# Shaping a minibinder against LytE

The target was the probable peptidoglycan endopeptidase LytE from Clostridia, or possibly one domain of it: MAIIVYTVNKGDTLHNIAEKFGSSVNAIARANGIVAPFKIYPDQSLRIPVFEEPNFITYTVQPGDTLYSLAEYFGTTVGELANANELEDPETIAINQVLRIPIKVQSLPNIYTVKPGDTLYSIAKRFDTTVSELINLNKITTPNVIYPGQQIKLS

The starting design was a 63-residue minibinder: SQERVRRAAEEFVRENPDVDDLMEAQIKALRYAKRKGLDFSRYEQQILVLLVRAEVLRRRAAR

The site had two main parts. Binder helix 3 lay along target I57, Y73, F74 and the stretch from I103 to L108, while helix 2 faced target P109, R126, F127 and L154. Helix 1 touched the target strand at F56 to T58.

All structures and effects on binding here were computed, not measured. Each trial was made on the current lead, the best design up to that point, and compared with it.

## Helix 3 and the binder's periphery

Let's talk about the first trial, V49F. It left predicted binding about the same. Valine already rested against target L108, and the larger ring found no additional partner. Elsewhere, binder M23 gained contacts while I27 and Q45 lost some. The starting design remained the current lead.

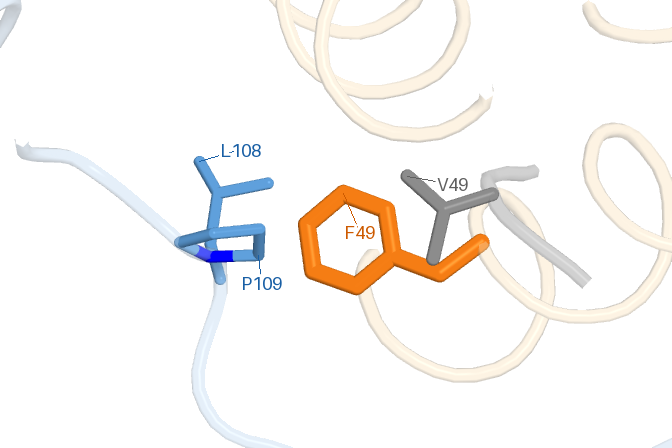
V49F beside target L108 and P109, with the old side chain in gray, the new one in orange and target residues in blue. Throughout, dashed lines are the polar contacts of just the one model drawn; the discussion ignores those that don't recur across predictions.

With S1V, R6K and R53E together, the modelled interaction suffered badly, and the set was dropped. Binder S1 had made no lasting contact, but R6 had hydrogen-bonded to the backbone of target T58, and R53 to that of target E72 and Y73. Glutamate cannot donate such bonds, making R53E a plausible culprit. However, the variant could not be placed reliably, and no substitution was isolated.

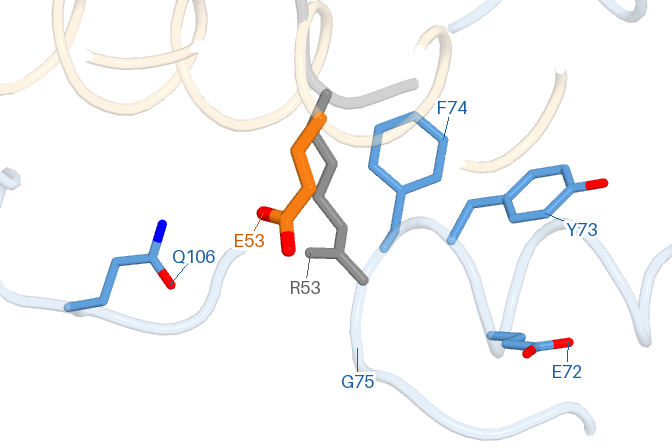
R53E near target E72, Y73 and F74.

Incorporating K28R, S41A and L51W did not appreciably alter predicted affinity, so the current lead stood. The tryptophan reached beyond target I57 to Y59 and F74. Meanwhile, binder position 28 lost its hydrogen bond to the target R126 backbone, position 41 lost a glancing touch on target E53, and binder Y43 let go of target I103 and the P54 backbone. Gains and losses may have cancelled.

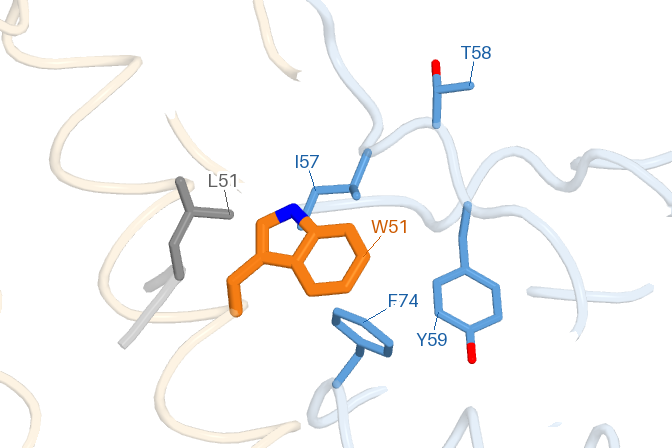
L51W with target I57, Y59 and F74.

Introducing D18E into a binder loop lowered predicted affinity, and it was discarded. Neither acidic side chain made steady contact with the target, and the contacts did not explain the decline.

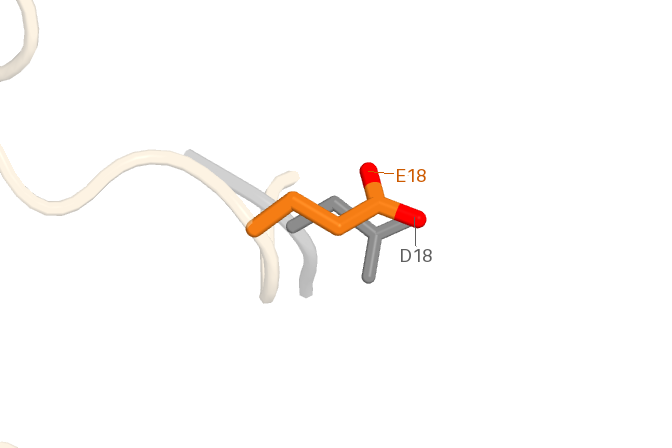
D18E, with no target residue close enough to draw.

Now consider L51W alone. It helped predicted binding and entered the current lead. Leucine had touched only target I57, whereas the broad indole also met Y59 and F74, probably covering this hydrophobic patch more fully. The gain came despite binder R6 losing its bond to the target T58 backbone. This suggested that K28R, S41A or their combination had masked the benefit earlier.

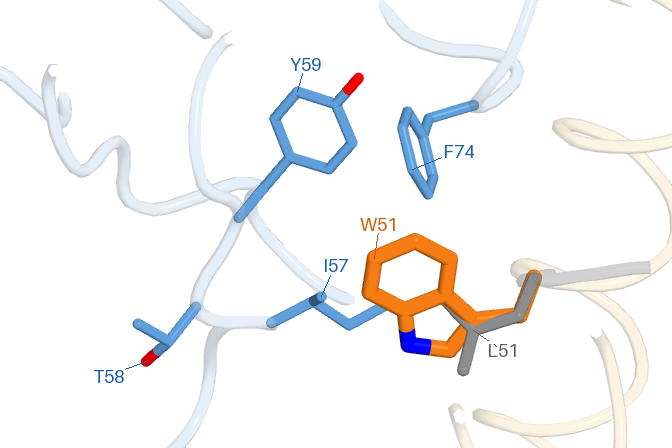
L51W beside target I57, T58, Y59 and F74.

The modelled interaction between the target and the I47V, L50F, E55L variant benefited, and all three were carried forward. At binder position 50, phenylalanine kept leucine's contacts with target I57 and I103 and added F74, I101, P102, K104 and V105. The smaller binder V47 only grazed target I57 and I103, and position 55 had no steady contact before or after. The ring's fuller packing seemed the likeliest cause, though no trial separated the three.

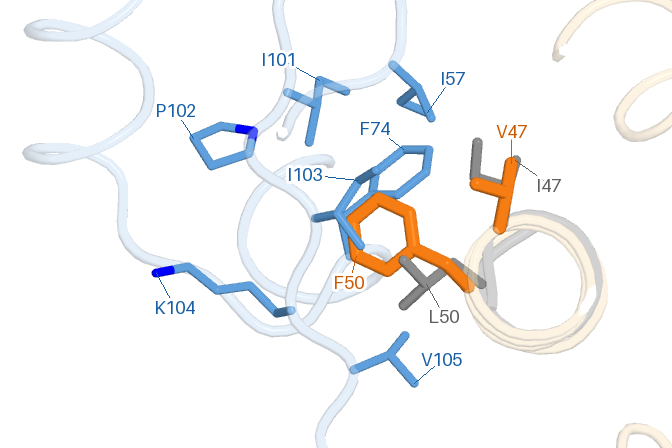
L50F and I47V with target I57, F74 and I101 through V105.

## Around target F127, Y73 and L108

Incorporating K28R into helix 2 left expected affinity much as it was, and it was not kept. Arginine, like lysine, hydrogen-bonded to the target R126 backbone and leaned on target F127. One long, positive side chain apparently served as well as the other.

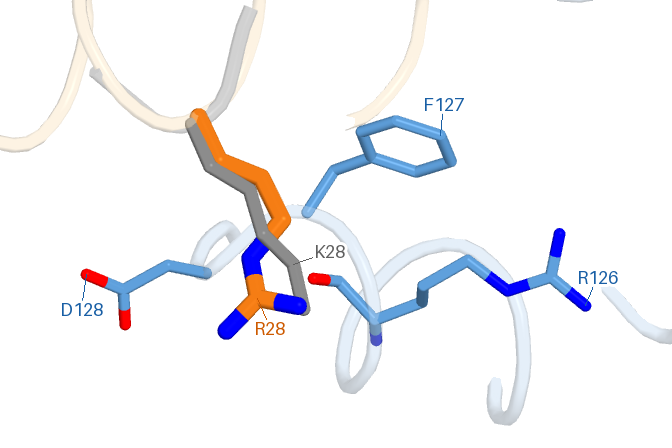
K28R beside target R126, F127 and D128.

Introducing A54L into helix 3 sharply lowered predicted affinity, so alanine stayed. Its methyl group sat against target Y73 and F74. Leucine also reached target Y59, but binder F50 lost target P102 and K104, and binder L30 lost target P109. The extra bulk probably wedged the surfaces apart where they had fitted closely.

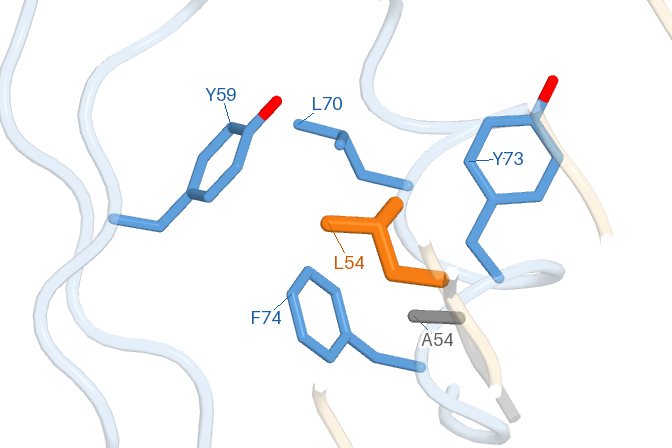
A54L among target Y59, L70, Y73 and F74.

Next, take Q46M. It hardly changed predicted binding and was set aside. Methionine lay against target V105 and L108 just as glutamine had, suggesting that a similarly sized but greasier side chain offered this loop nothing extra.

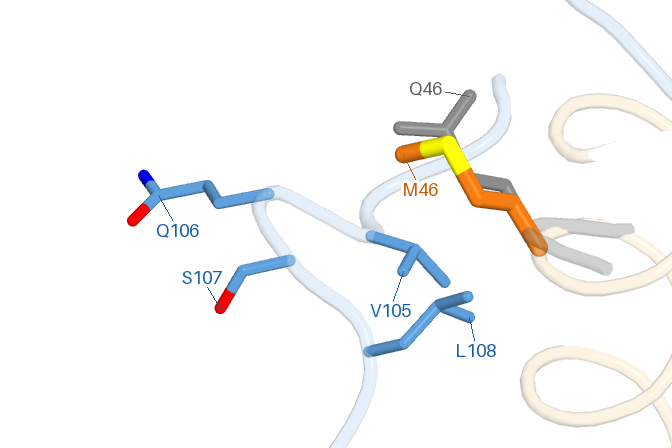
Q46M along the target loop from V105 to L108.

The computed interaction between the target and the Q45N variant was essentially unaffected. The shorter amide still reached target L108, so glutamine's extra length seemed dispensable. On helix 2, binder K28 gained a salt bridge to target D128 while binder E24 stopped packing against target R126. The current lead kept Q45.

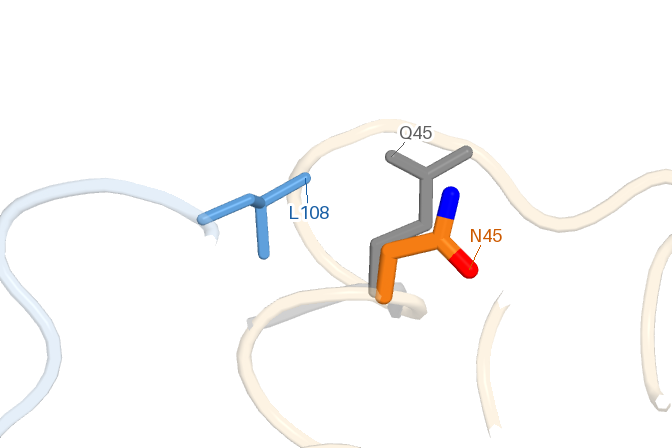
Q45N next to target L108.

Incorporating R58W, toward the end of helix 3, reduced predicted affinity and was rejected. Arginine had hydrogen-bonded to target Y59 and formed a salt bridge with target D65, besides lying against Y59 and Y73. Tryptophan kept that packing and added target F74, but gave up both polar links, which were probably worth more.

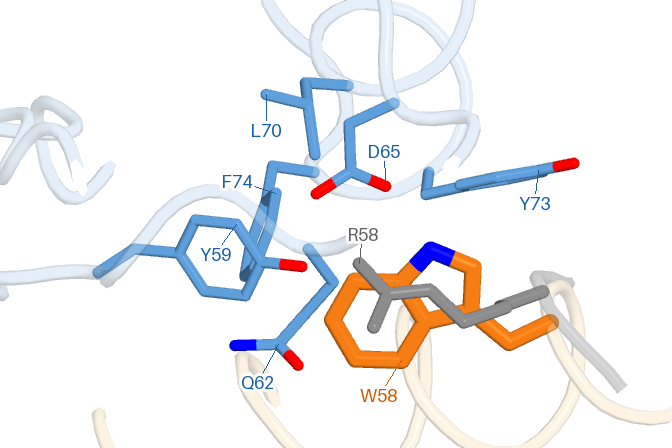
R58W with target Y59, D65, Y73 and F74.

Introducing M23L into helix 2 raised predicted affinity, and the variant became the current lead. Methionine had touched target Y112, while leucine touched both Y112 and F127. Its branched, less flexible side chain may have settled better between these rings. Contact with target P109 also shifted, with binder V49 gaining it as I27 and L30 lost it.

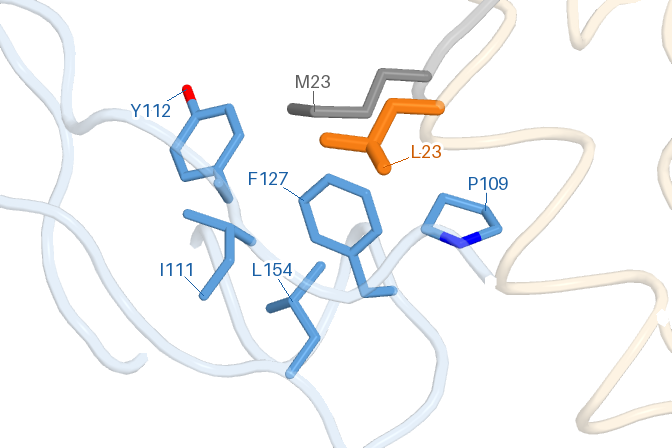
M23L near target P109, Y112 and F127.

Let's return to K28R, now with L23 in place. It again made little difference to predicted binding, and lysine stayed. This time arginine rested on target F127, giving up lysine's contact with target D128 and its hydrogen bond to the R126 backbone. That bond therefore seemed replaceable.

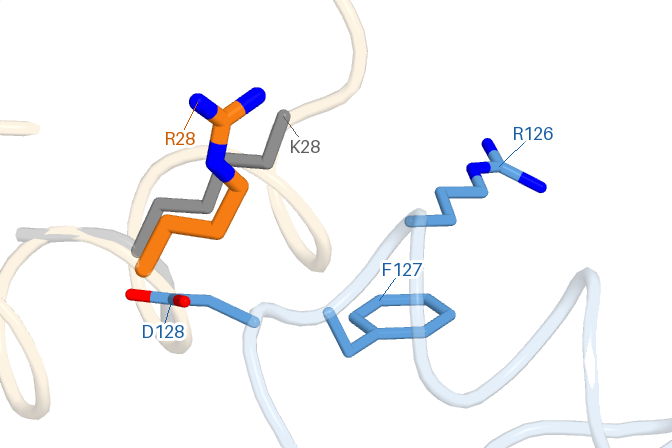
K28R with target R126, F127 and D128.

## The target loops along helices 2 and 3

The modelled interaction between the target and the Y43L variant suffered heavily, and tyrosine was retained. From the start of helix 3, it had pressed against target E53, P54 and I103 and hydrogen-bonded to the P54 backbone. Leucine, shorter and lacking a hydroxyl, made no steady contact. Binder Q46 and V49 also lost target V105, suggesting that tyrosine anchored this end of the helix.

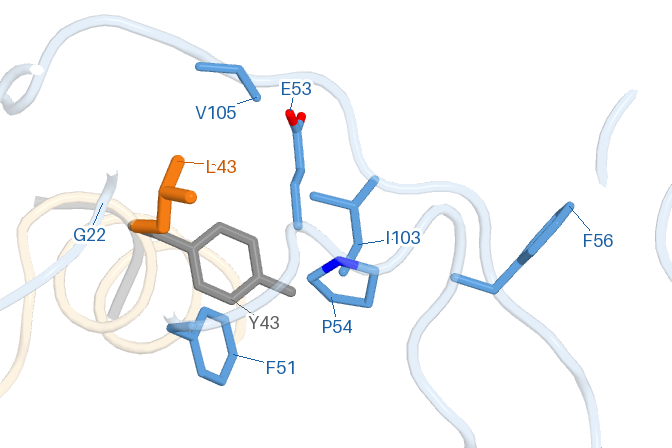
Y43L near target E53, P54, I103 and V105.

Incorporating I27Q into helix 2 left computed affinity about level, and it was not adopted. Glutamine preserved isoleucine's packing against target F127 and L154 and added hydrogen bonds to target S155 and the P109 backbone. Those bonds may only have repaid the cost of pulling an amide out of water.

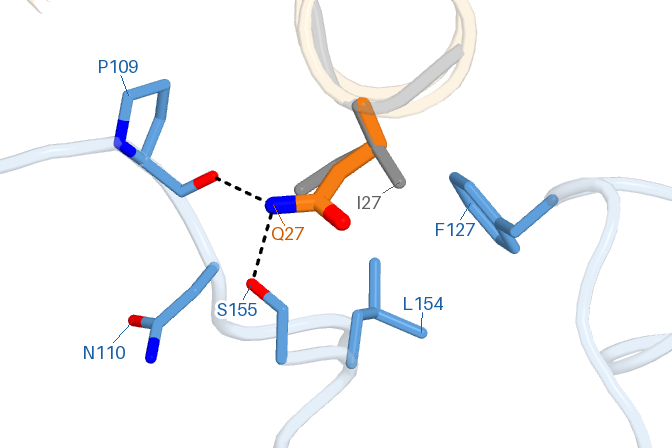
I27Q among target P109, F127, L154 and S155.

Introducing R58F lowered the binder's expected affinity, so arginine stayed. Phenylalanine contacted target Y59, L70, Y73 and F74, but could make neither the salt bridge to D65 nor the hydrogen bond to Y59. As with tryptophan, binder F50 also lost target P102. Both aromatic substitutions suggested that added packing here could not replace arginine's polar contacts.

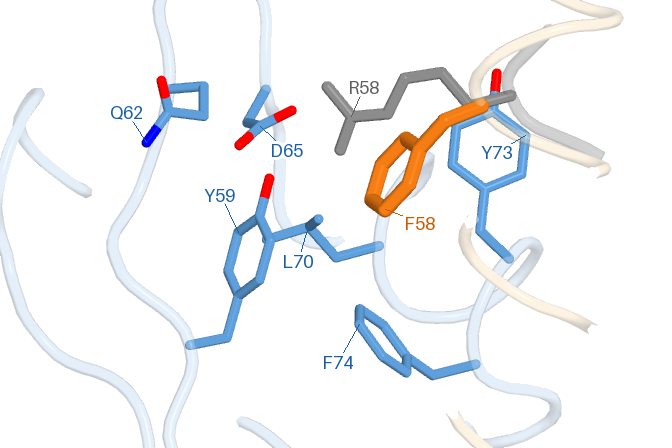
R58F with target Y59, D65, L70, Y73 and F74.

Let's talk about I27E, Y43E and R53S together. They greatly hurt predicted binding, left no dependable bound pose, and were discarded. The set put a charge where isoleucine had met target F127 and L154, removed the tyrosine beside target P54, and removed the arginine bonded to the target E72 and Y73 backbone. Losing Y43 fitted the Y43L result, but the blame could not be apportioned.

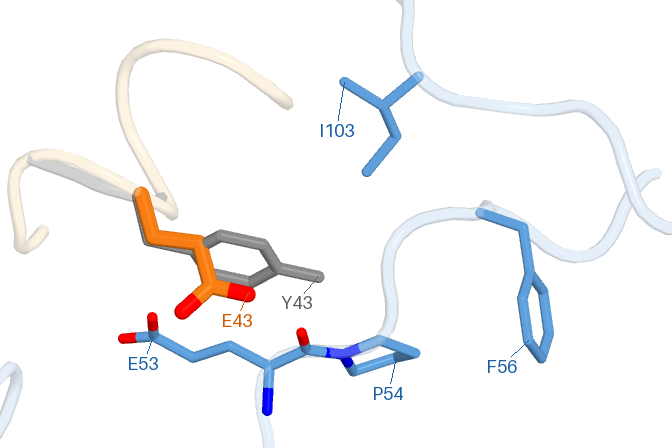
Y43E, laid onto the earlier design's pose, near target E53, P54, F56 and I103.

The predicted interaction between the target and the Q46K variant suffered, and glutamine was kept. In the current lead it touched target V105 and L108 and hydrogen-bonded to the Q106 backbone. Lysine held only V105, and binder Q45 lost target L108 too. Since methionine had been tolerated on an earlier lead, the charge or the lost L108 packing seemed a likelier cause than the missing amide.

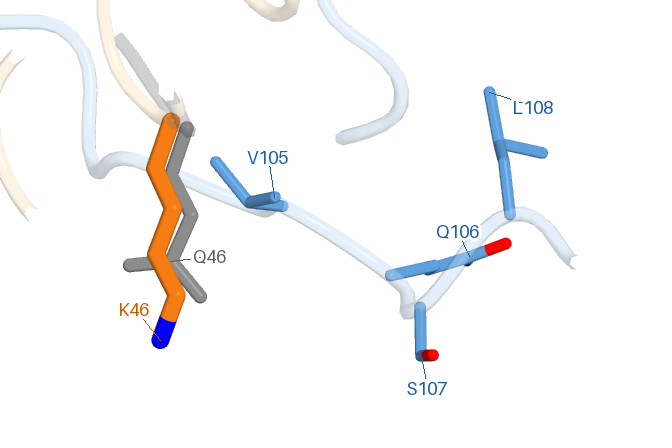
Q46K beside target V105, Q106 and L108.

## The whole interface

The best design carried M23L, I47V, L50F, L51W and E55L, and was predicted to bind far better than the start: SQERVRRAAEEFVRENPDVDDLLEAQIKALRYAKRKGLDFSRYEQQVLVFWVRALVLRRRAAR

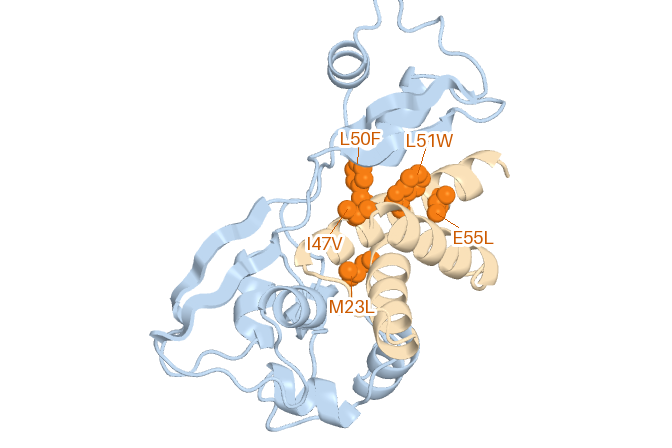
The final complex, with the target in pale blue, the binder in pale orange and side chains that differ from the start as orange spheres.

The predictions favored large aromatics in the middle of helix 3, over target I57 and F74. Binder W51 helped on its own, and F50 as part of a group with V47 and L55. Beside them, position 54 did far better as a small alanine. On helix 2, leucine was preferred at position 23, against target Y112 and F127.

Around that hydrophobic center, the predictions favored keeping side chains that could hydrogen-bond: binder Y43 at target P54, binder R58 at target Y59 and D65, and probably binder R53 at the target E72 and Y73 backbone, although R53 was never changed alone. Position 46 suited an uncharged side chain spanning target V105 and L108.

The changes to avoid, by these predictions, were removing the tyrosine at binder position 43, adding bulk at 54, placing aromatics at 58 and putting lysine at 46. D18E was also disfavored, for no evident reason. The single substitutions tried at 27, 28, 45 and 49 were tolerated but brought no predicted gain.